The site on this Methylophaga lipoprotein, a SmpA/OmlA domain-containing protein, is mostly β-strand, with valines and aromatic rings lying among amides and charged side chains. A helical partner has to cover the greasy patches without leaving polar groups stranded. The structures described here, and every verdict on binding, come from computation rather than experiment.

Target sequence: MFSKIAALFFASILSFSVMAEEDLILPVDEFVFIKAISGQNKSYVEEQLGKPFSKEKRENQGGEVEFWVYKNIVKIAGTEKVYKFTQVGIVNDAVETVGNSNLQP

Starting binder, an 84-residue minibinder: MTIFEEFLEVLKKYDLGEELFKPEEGLSEEENNEKLKDRMLQLAWDFAQIANEYKAINSPNAKKEHKRYMAIIKSLYKIYRANQ

The predicted pose of the binder on its target:
């Protein structure tokens, strides 16, 4: 029973992952957004979100840190209200943070 | 609890200074609450940048600070979302 249930759940996850490779529909719920983009590389971010409003790049002793800012792409969880600005924080080609704000940073 | 009391608990828990937000005398509680909501988003935005800097360093102390800032960010968004 366990292995059959685990296989179905695993297969559902794999099928969901294949369907989740379709484009994000913006604006997107903030928990859906975070789940979809966390850990992804810059190529995926650009493919899904397009050109950011702005980019900032900093270097430190451990590597590169980048901040890509988008406008009006993320909804406050469980609402239709949209954050005006979203910051995608990227460390060495991996998304590590998402910041949201209603005032221009 | 009020949104300001929730915010102060986060400051206390993570050893942050109360100067990060002070209610303005002469504004209503509702006006100060709106300013606090905006301030919490801005703080979380800035803390995300700091967290990423620590993530890049990859040392034991930097890993500890990264986790600490990530927890603060999560707490601030939780308060923000609960007060919409």
């Amino acid at each position: 029973m366990f292995s059959k249930i685990a296989a179905l759940f695993f297969a559902s996850i794999l099928s969901f992952s294949v369907m989740a490779e379709e484009d994000l529909i913006l604006p997107v719920d903030e928990f859906v957004f975070i789940k979809a983009i966390s850990g992804q590389n810059k190529s995926y971010v650009e493919e899904q979100l397009g050109k950011p409003f702005s980019k900032e790049k900093r270097e430190n002793q451990g590597g590169e840190v980048e901040f890509w800012v988008y406008k009006n792409i993320v909804k406050i969880a469980g609402t239709e209200k949209v954050y005006k600005f979203t910051q995608v924080g990227i460390v060495n080609d991996a998304v590590e943070t998402v910041g949201n704000s209603n005032l221009q940073p | 609890m009020t949104i300001f009391e929730e915010f102060l608990e986060v400051l206390k828990k993570y050893d942050l200074g109360e100067e990060l937000f002070k209610p303005e005398e002469g504004l209503s509680e509702e006006e100060n609450n709106e300013k606090l909501k905006d301030r919490m988003l801005q703080l979380a935005w800035d803390f995300a940048q700091i967290a990423n800097e620590y993530k890049a360093i990859n040392s034991p102390n930097a890993k500890k600070e990264h986790k600490r800032y990530m927890a603060i960010i999560k707490s601030l968004y939780k308060i923000y979302r609960a007060n919409q």

The binder lays helix 2 across the strands, with helix 3 alongside. Each design is made from, and compared with, the best so far, which I call the reference. All substitutions are in the binder.

## Design 1: Q49I

With Q49I, predicted affinity stays about where it was. Gln49 in helix 2 hydrogen-bonds to target Arg58 and Gln87 and lies against Phe67. Isoleucine keeps only the Phe67 contact, so hydrophobic packing may compensate for the lost bonds. The reference stands.

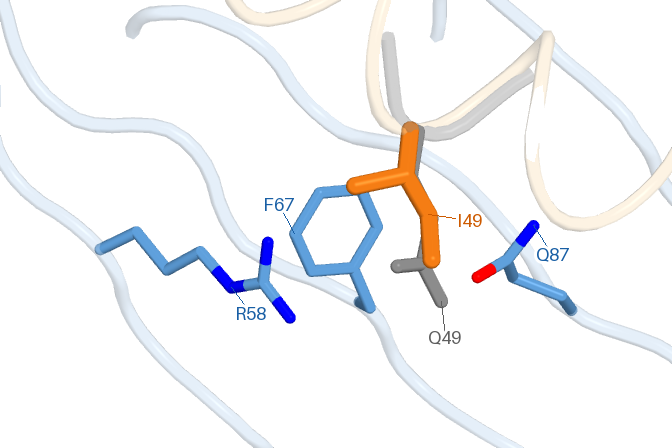
Q49I beside target Arg58, Phe67 and Gln87, with the old side chain gray, the new one orange and the target's residues blue. Only one of the repeated predictions is pictured each time, with dashes for its possible hydrogen bonds; the description keeps to bonds found in a majority of the models.

## Design 2: A48V and A56I

Take A48V with A56I: the pair is predicted to hurt binding badly. In helix 2, Ala48 rests on target Thr97, while Ala56 just grazes the turn around Gly62 and Gly63. The variant finds no reliable placement, and either branched side chain could be too bulky for its gap.

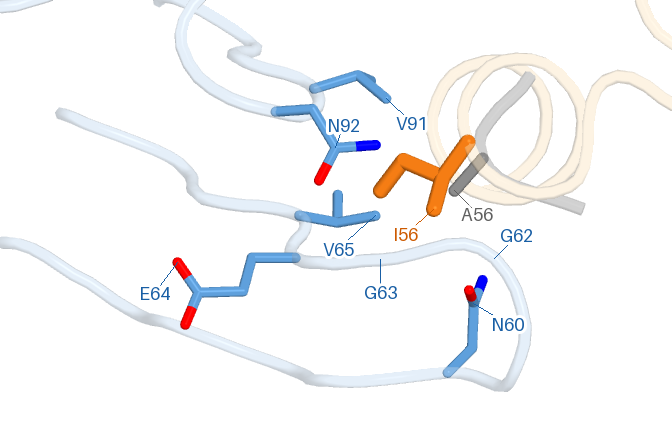
A56I laid onto the reference pose, near target Asn60, Gly62, Gly63, Val65 and Val91.

## Design 3: N52H and E53D

The calculation estimates that N52H with E53D greatly diminishes binding. Asn52, in helix 2, sits among target Phe67, Val91 and Thr97, hydrogen-bonding to the threonine. Histidine keeps all this and adds a bond to the target's Ile90 backbone, but binder Ala48 leaves Thr97. Asp53 retains the glutamate's salt bridge to target Arg58 while losing Asn60. The ring may wedge the helix outward despite its extra contacts.

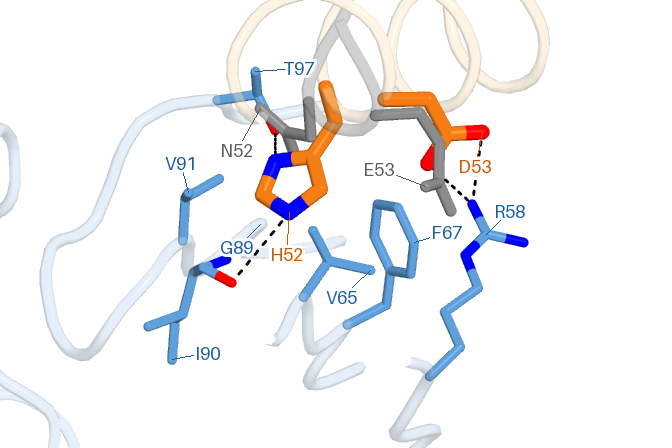
N52H and E53D with target Arg58, Val65, Phe67, Ile90, Val91 and Thr97.

## Design 4: L41K and R81E

The L41K, R81E variant comes out as strongly affinity-lowering in the prediction. Leu41 in helix 2 covers target Tyr83 and Ser101, and Arg81 in helix 3 pairs with target Glu30. Lys41 abandons that packing and takes over the salt bridge, while binder Tyr77 loses its bond to target Asn100. Relocating the positive charge seemingly cannot repay these losses.

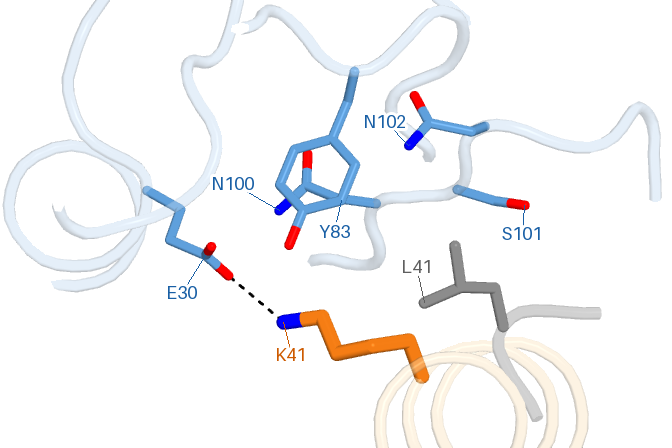
L41K with target Glu30, Tyr83, Asn100, Ser101 and Asn102.

## Design 5: D38A

Given D38A, affinity will probably fall steeply. Asp38 in helix 2 touches only target Leu103, yet with alanine there is no trustworthy complex. So modest a contact does not explain the result.

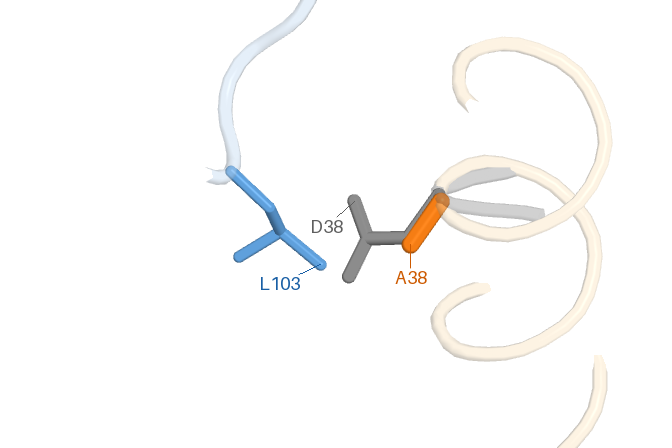
D38A laid onto the reference pose, beside target Leu103.

## Design 6: Y77W and Y80K

Consider Y77W with Y80K, which is expected to damage binding severely. Both tyrosines belong to helix 3: Tyr77 hydrogen-bonds to the backbone of target Asn100, and Tyr80 lies on target Ile76 and Tyr83 while bonding to Asn102. No dependable pose emerges. Losing the Tyr77 hydroxyl, or putting a charge where a ring packed, could each be responsible.

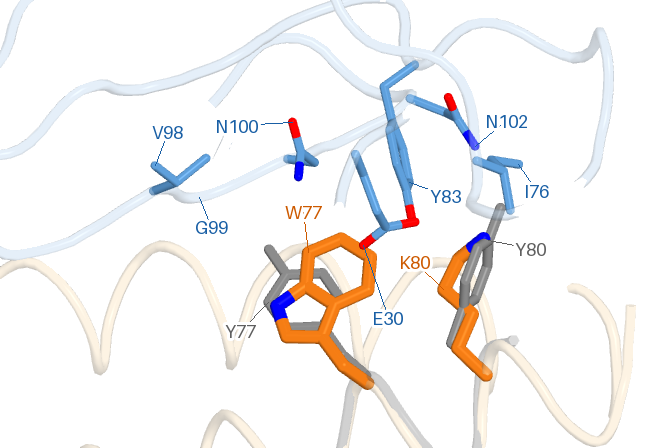
Y77W and Y80K laid onto the reference pose, near target Ile76, Tyr83, Asn100 and Asn102.

## Design 7: A62G

By the model's estimate, A62G boosts binding. Neither alanine nor glycine at this position in helix 3 makes steady contact with the target, so the interface offers no explanation. A freer backbone might let the helices settle differently. This design becomes the reference.

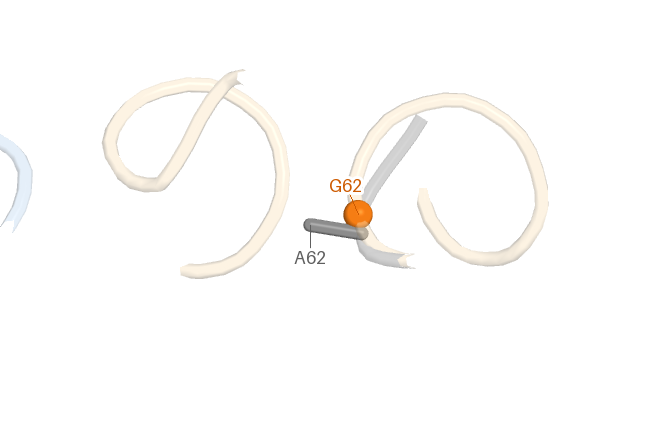
A62G, with no target residue close enough to be drawn.

## Design 8: N52H and Y80H

N52H plus Y80H is classed as sharply reducing predicted affinity. His52 again reaches the backbone of target Ile90, but binder Ala48 and Met70 come off target Thr97, and binder Lys55 comes off Val91, consistent with crowding. His80 holds target Ile76 but loses Tyr83 and Asn102, so both substitutions are suspect.

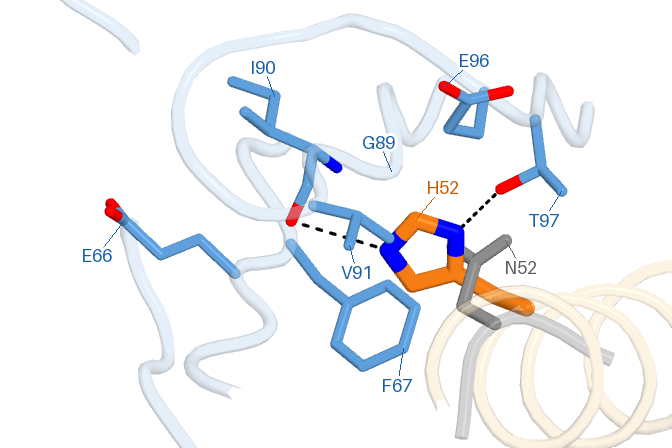
N52H among target Phe67, Gly89, Ile90, Val91, Glu96 and Thr97.

## Design 9: K55Q and A56E

With K55Q and A56E, affinity is likely to drop a long way. Lys55 in helix 2 lies across target Val91 and Glu96; glutamine hydrogen-bonds to Glu96 but leaves the valine. Glu56 presses into the target's turn, bonding to the Gly63 backbone, while binder Glu53 loses its backbone bond to target Asn60. Burying a carboxylate beside target Val65 and Val91 may cost more than the new bonds return.

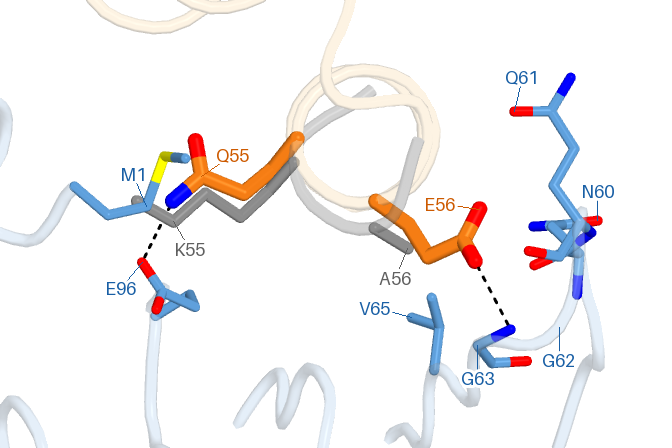
K55Q and A56E with target Asn60, Gly63, Val65 and Glu96.

## Design 10: N52D and Q84L

Next is N52D with Q84L, predicted to weaken binding greatly. Asp52 only brushes target Thr97, and Leu84, at the binder's tail, loses the glutamine's contact with target Ile76. The binder shifts, and its Trp45 gives up a backbone hydrogen bond with target Gln87. I suspect the target's hydrophobic patch around Phe67 and Val91 accepts an amide more readily than a charge.

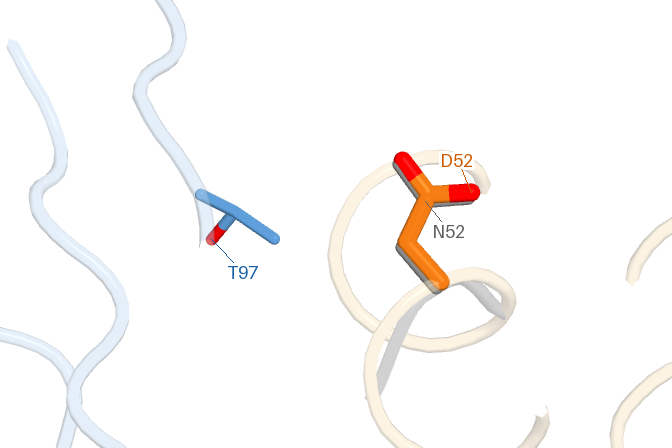
N52D beside target Thr97, with the old binder laid onto the new pose.

## Design 11: A48G and E53D

The model estimates that A48G with E53D diminishes binding, by a clear but not drastic margin. Asp53 keeps the reference's salt bridge to target Arg58 and backbone bond to Asn60, whereas Gly48 all but loses Thr97. The missing methyl and glycine's poor helix propensity are plausible causes, though the aspartate may contribute.

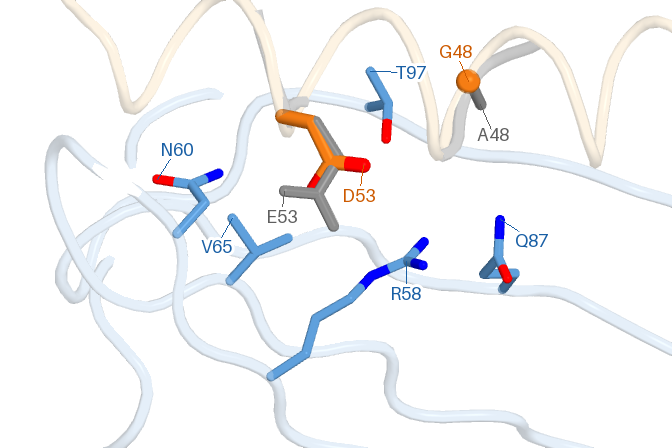
A48G and E53D with target Arg58, Asn60, Val65, Gln87 and Thr97.

## Design 12: D38W

The D38W variant is rated as heavily affinity-lowering in the computation. Tryptophan might be expected to suit target Leu103, but no convincing complex forms. Since alanine fares similarly, bulk alone is not the explanation; the carboxylate may matter in a way the contacts do not reveal.

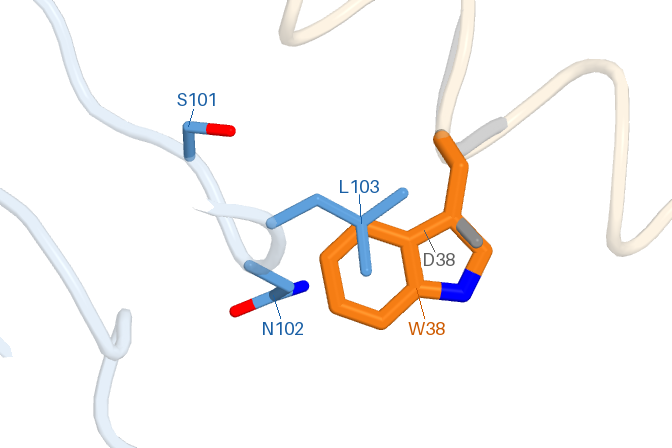
D38W laid onto the reference pose, near target Ser101, Asn102 and Leu103.

## Design 13: L41Y and W45P

Given L41Y and W45P, affinity is expected to collapse. Trp45 in helix 2 has the binder's broadest footprint, spanning target Val69, Phe85 to Gln87, Gly99 to Ser101 and Pro105, and hydrogen-bonding to Gln87. The variant has no credible pose. Proline removes the indole and probably distorts the helix, which leaves Tyr41 impossible to judge.

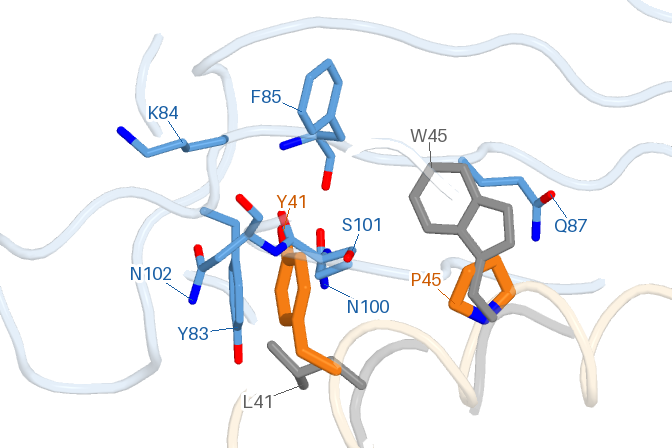
L41Y and W45P laid onto the reference pose, near target Tyr83, Phe85, Gln87 and Ser101.

## Design 14: K55I and Y80F

Now take K55I with Y80F, which is predicted to help binding. Ile55 lies on target Val91 and Glu96, as lysine did. Phe80 keeps target Ile76 and Tyr83 while giving up the hydrogen bond to Asn102. Packing with less polarity may be the advantage, though neither substitution can be credited alone. Both join A62G in the new reference.

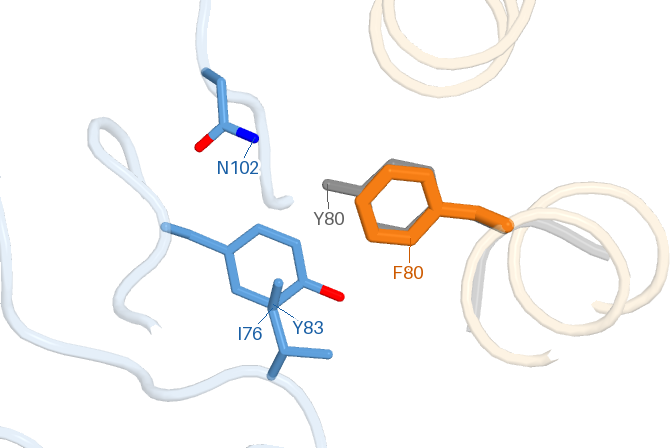
Y80F with target Ile76, Tyr83 and Asn102.

## Design 15: E53M and I57E

The estimate for E53M with I57E is essentially unchanged binding. Met53 trades the salt bridge with target Arg58 for packing against Arg58, Asn60 and Val65, apparently an even exchange. Position 57, in helix 2, only skims the target's turn with either side chain. Neither substitution is kept.

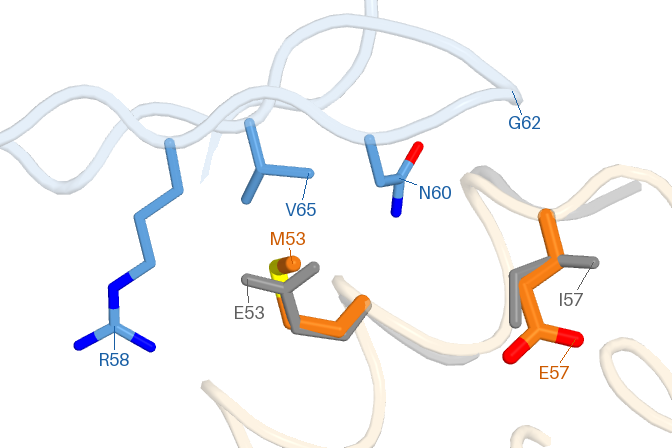
E53M and I57E with target Arg58, Asn60, Gly62 and Val65.

## Design 16: N52A and E53M

N52A plus E53M is scored as greatly lowering predicted affinity, and no reliable pose remains. Alanine cannot hydrogen-bond to target Thr97, nor methionine pair with Arg58. Since Met53 is tolerated in design 15, removing both neighboring polar anchors together may be the trouble.

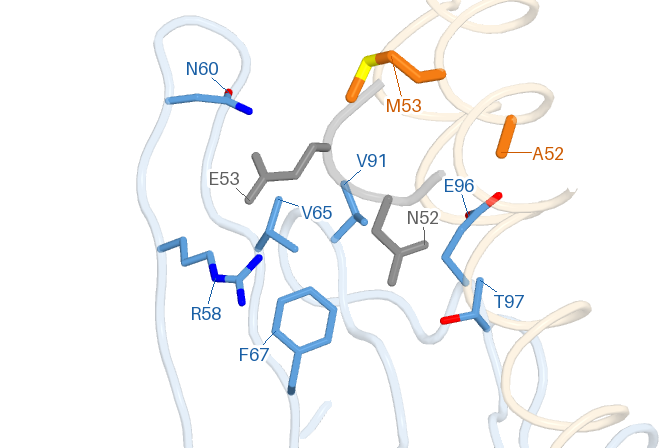
N52A and E53M laid onto the reference pose, near target Arg58, Asn60, Phe67, Val91 and Thr97.

## Design 17: N52K and Y77L

With N52K and Y77L, affinity will probably plunge, and the binder cannot be placed with confidence. Lysine would bring length and charge into the confined space by target Phe67, while leucine cannot make the tyrosine's bond to the target's Asn100 backbone. Either might suffice.

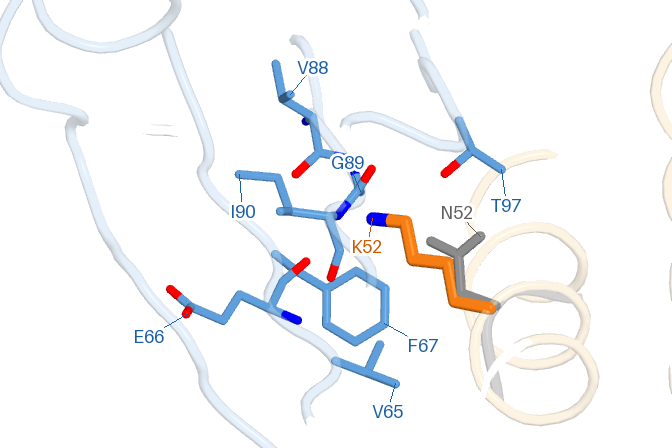
N52K laid onto the reference pose, among target Val65, Phe67, Gly89, Ile90 and Thr97.

## Design 18: N52A and I55K

Consider N52A with I55K: the pair is predicted to improve binding. Ala52 touches only target Phe67, and binder Ala48 and Met70 leave Thr97, so those contacts are dispensable here. The restored Lys55 lies on target Val91 and now forms a salt bridge with Glu96. Unlike in design 16, Ala52 has charged anchors on both sides, Glu53 and Lys55, which may explain the difference. Both substitutions are kept.

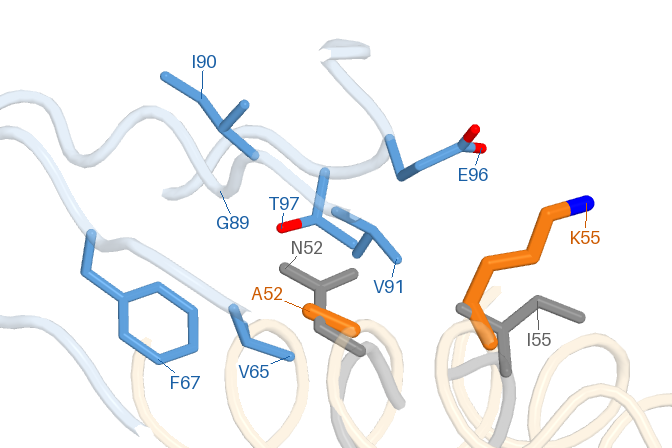
N52A and I55K with target Phe67, Val91, Glu96 and Thr97.

## What the target wants

Design 18 is the best overall, with a confidently modelled interface and far better predicted binding than the start. It carries N52A, A62G and Y80F, with position 55 back to lysine.

Final binder: MTIFEEFLEVLKKYDLGEELFKPEEGLSEEENNEKLKDRMLQLAWDFAQIAAEYKAINSPNGKKEHKRYMAIIKSLYKIFRANQ

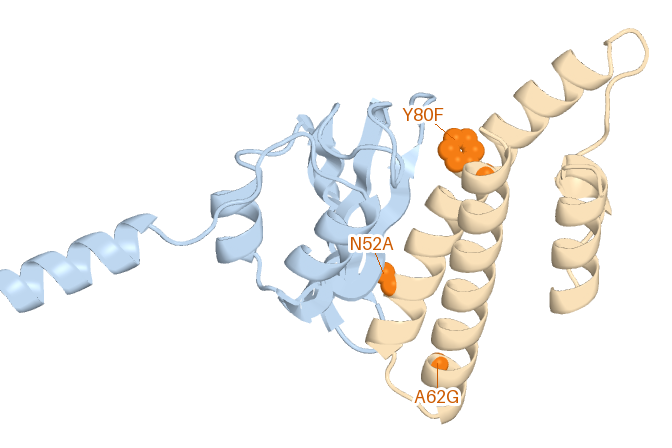
The final complex, target pale blue and binder pale orange, with side chains that differ from the start as orange spheres.

The predictions favor an interface centered on binder Trp45, with Leu41 and Phe80 covering target Tyr83 and Ile76. Around this core, binder Tyr77 bonds to the target's Asn100 backbone, and binder Glu53, Lys55 and Arg81 pair with target Arg58, Glu96 and Glu30. Most of this evidence comes from paired substitutions, whereas the preferences for Asp38 and Gly62 are isolated but unexplained.

On the binder, positions 48 and 56 appear to want alanine, as does 52 when its charged neighbors are present. Positions 49 and 53 can accept hydrophobic side chains, and 57 seems permissive. The predictions argue against bulk or charge at 52 and 56, proline or glycine on the binding face of helix 2, removing the polar groups at 52 and 53 together, and giving up packing at 41 or 80.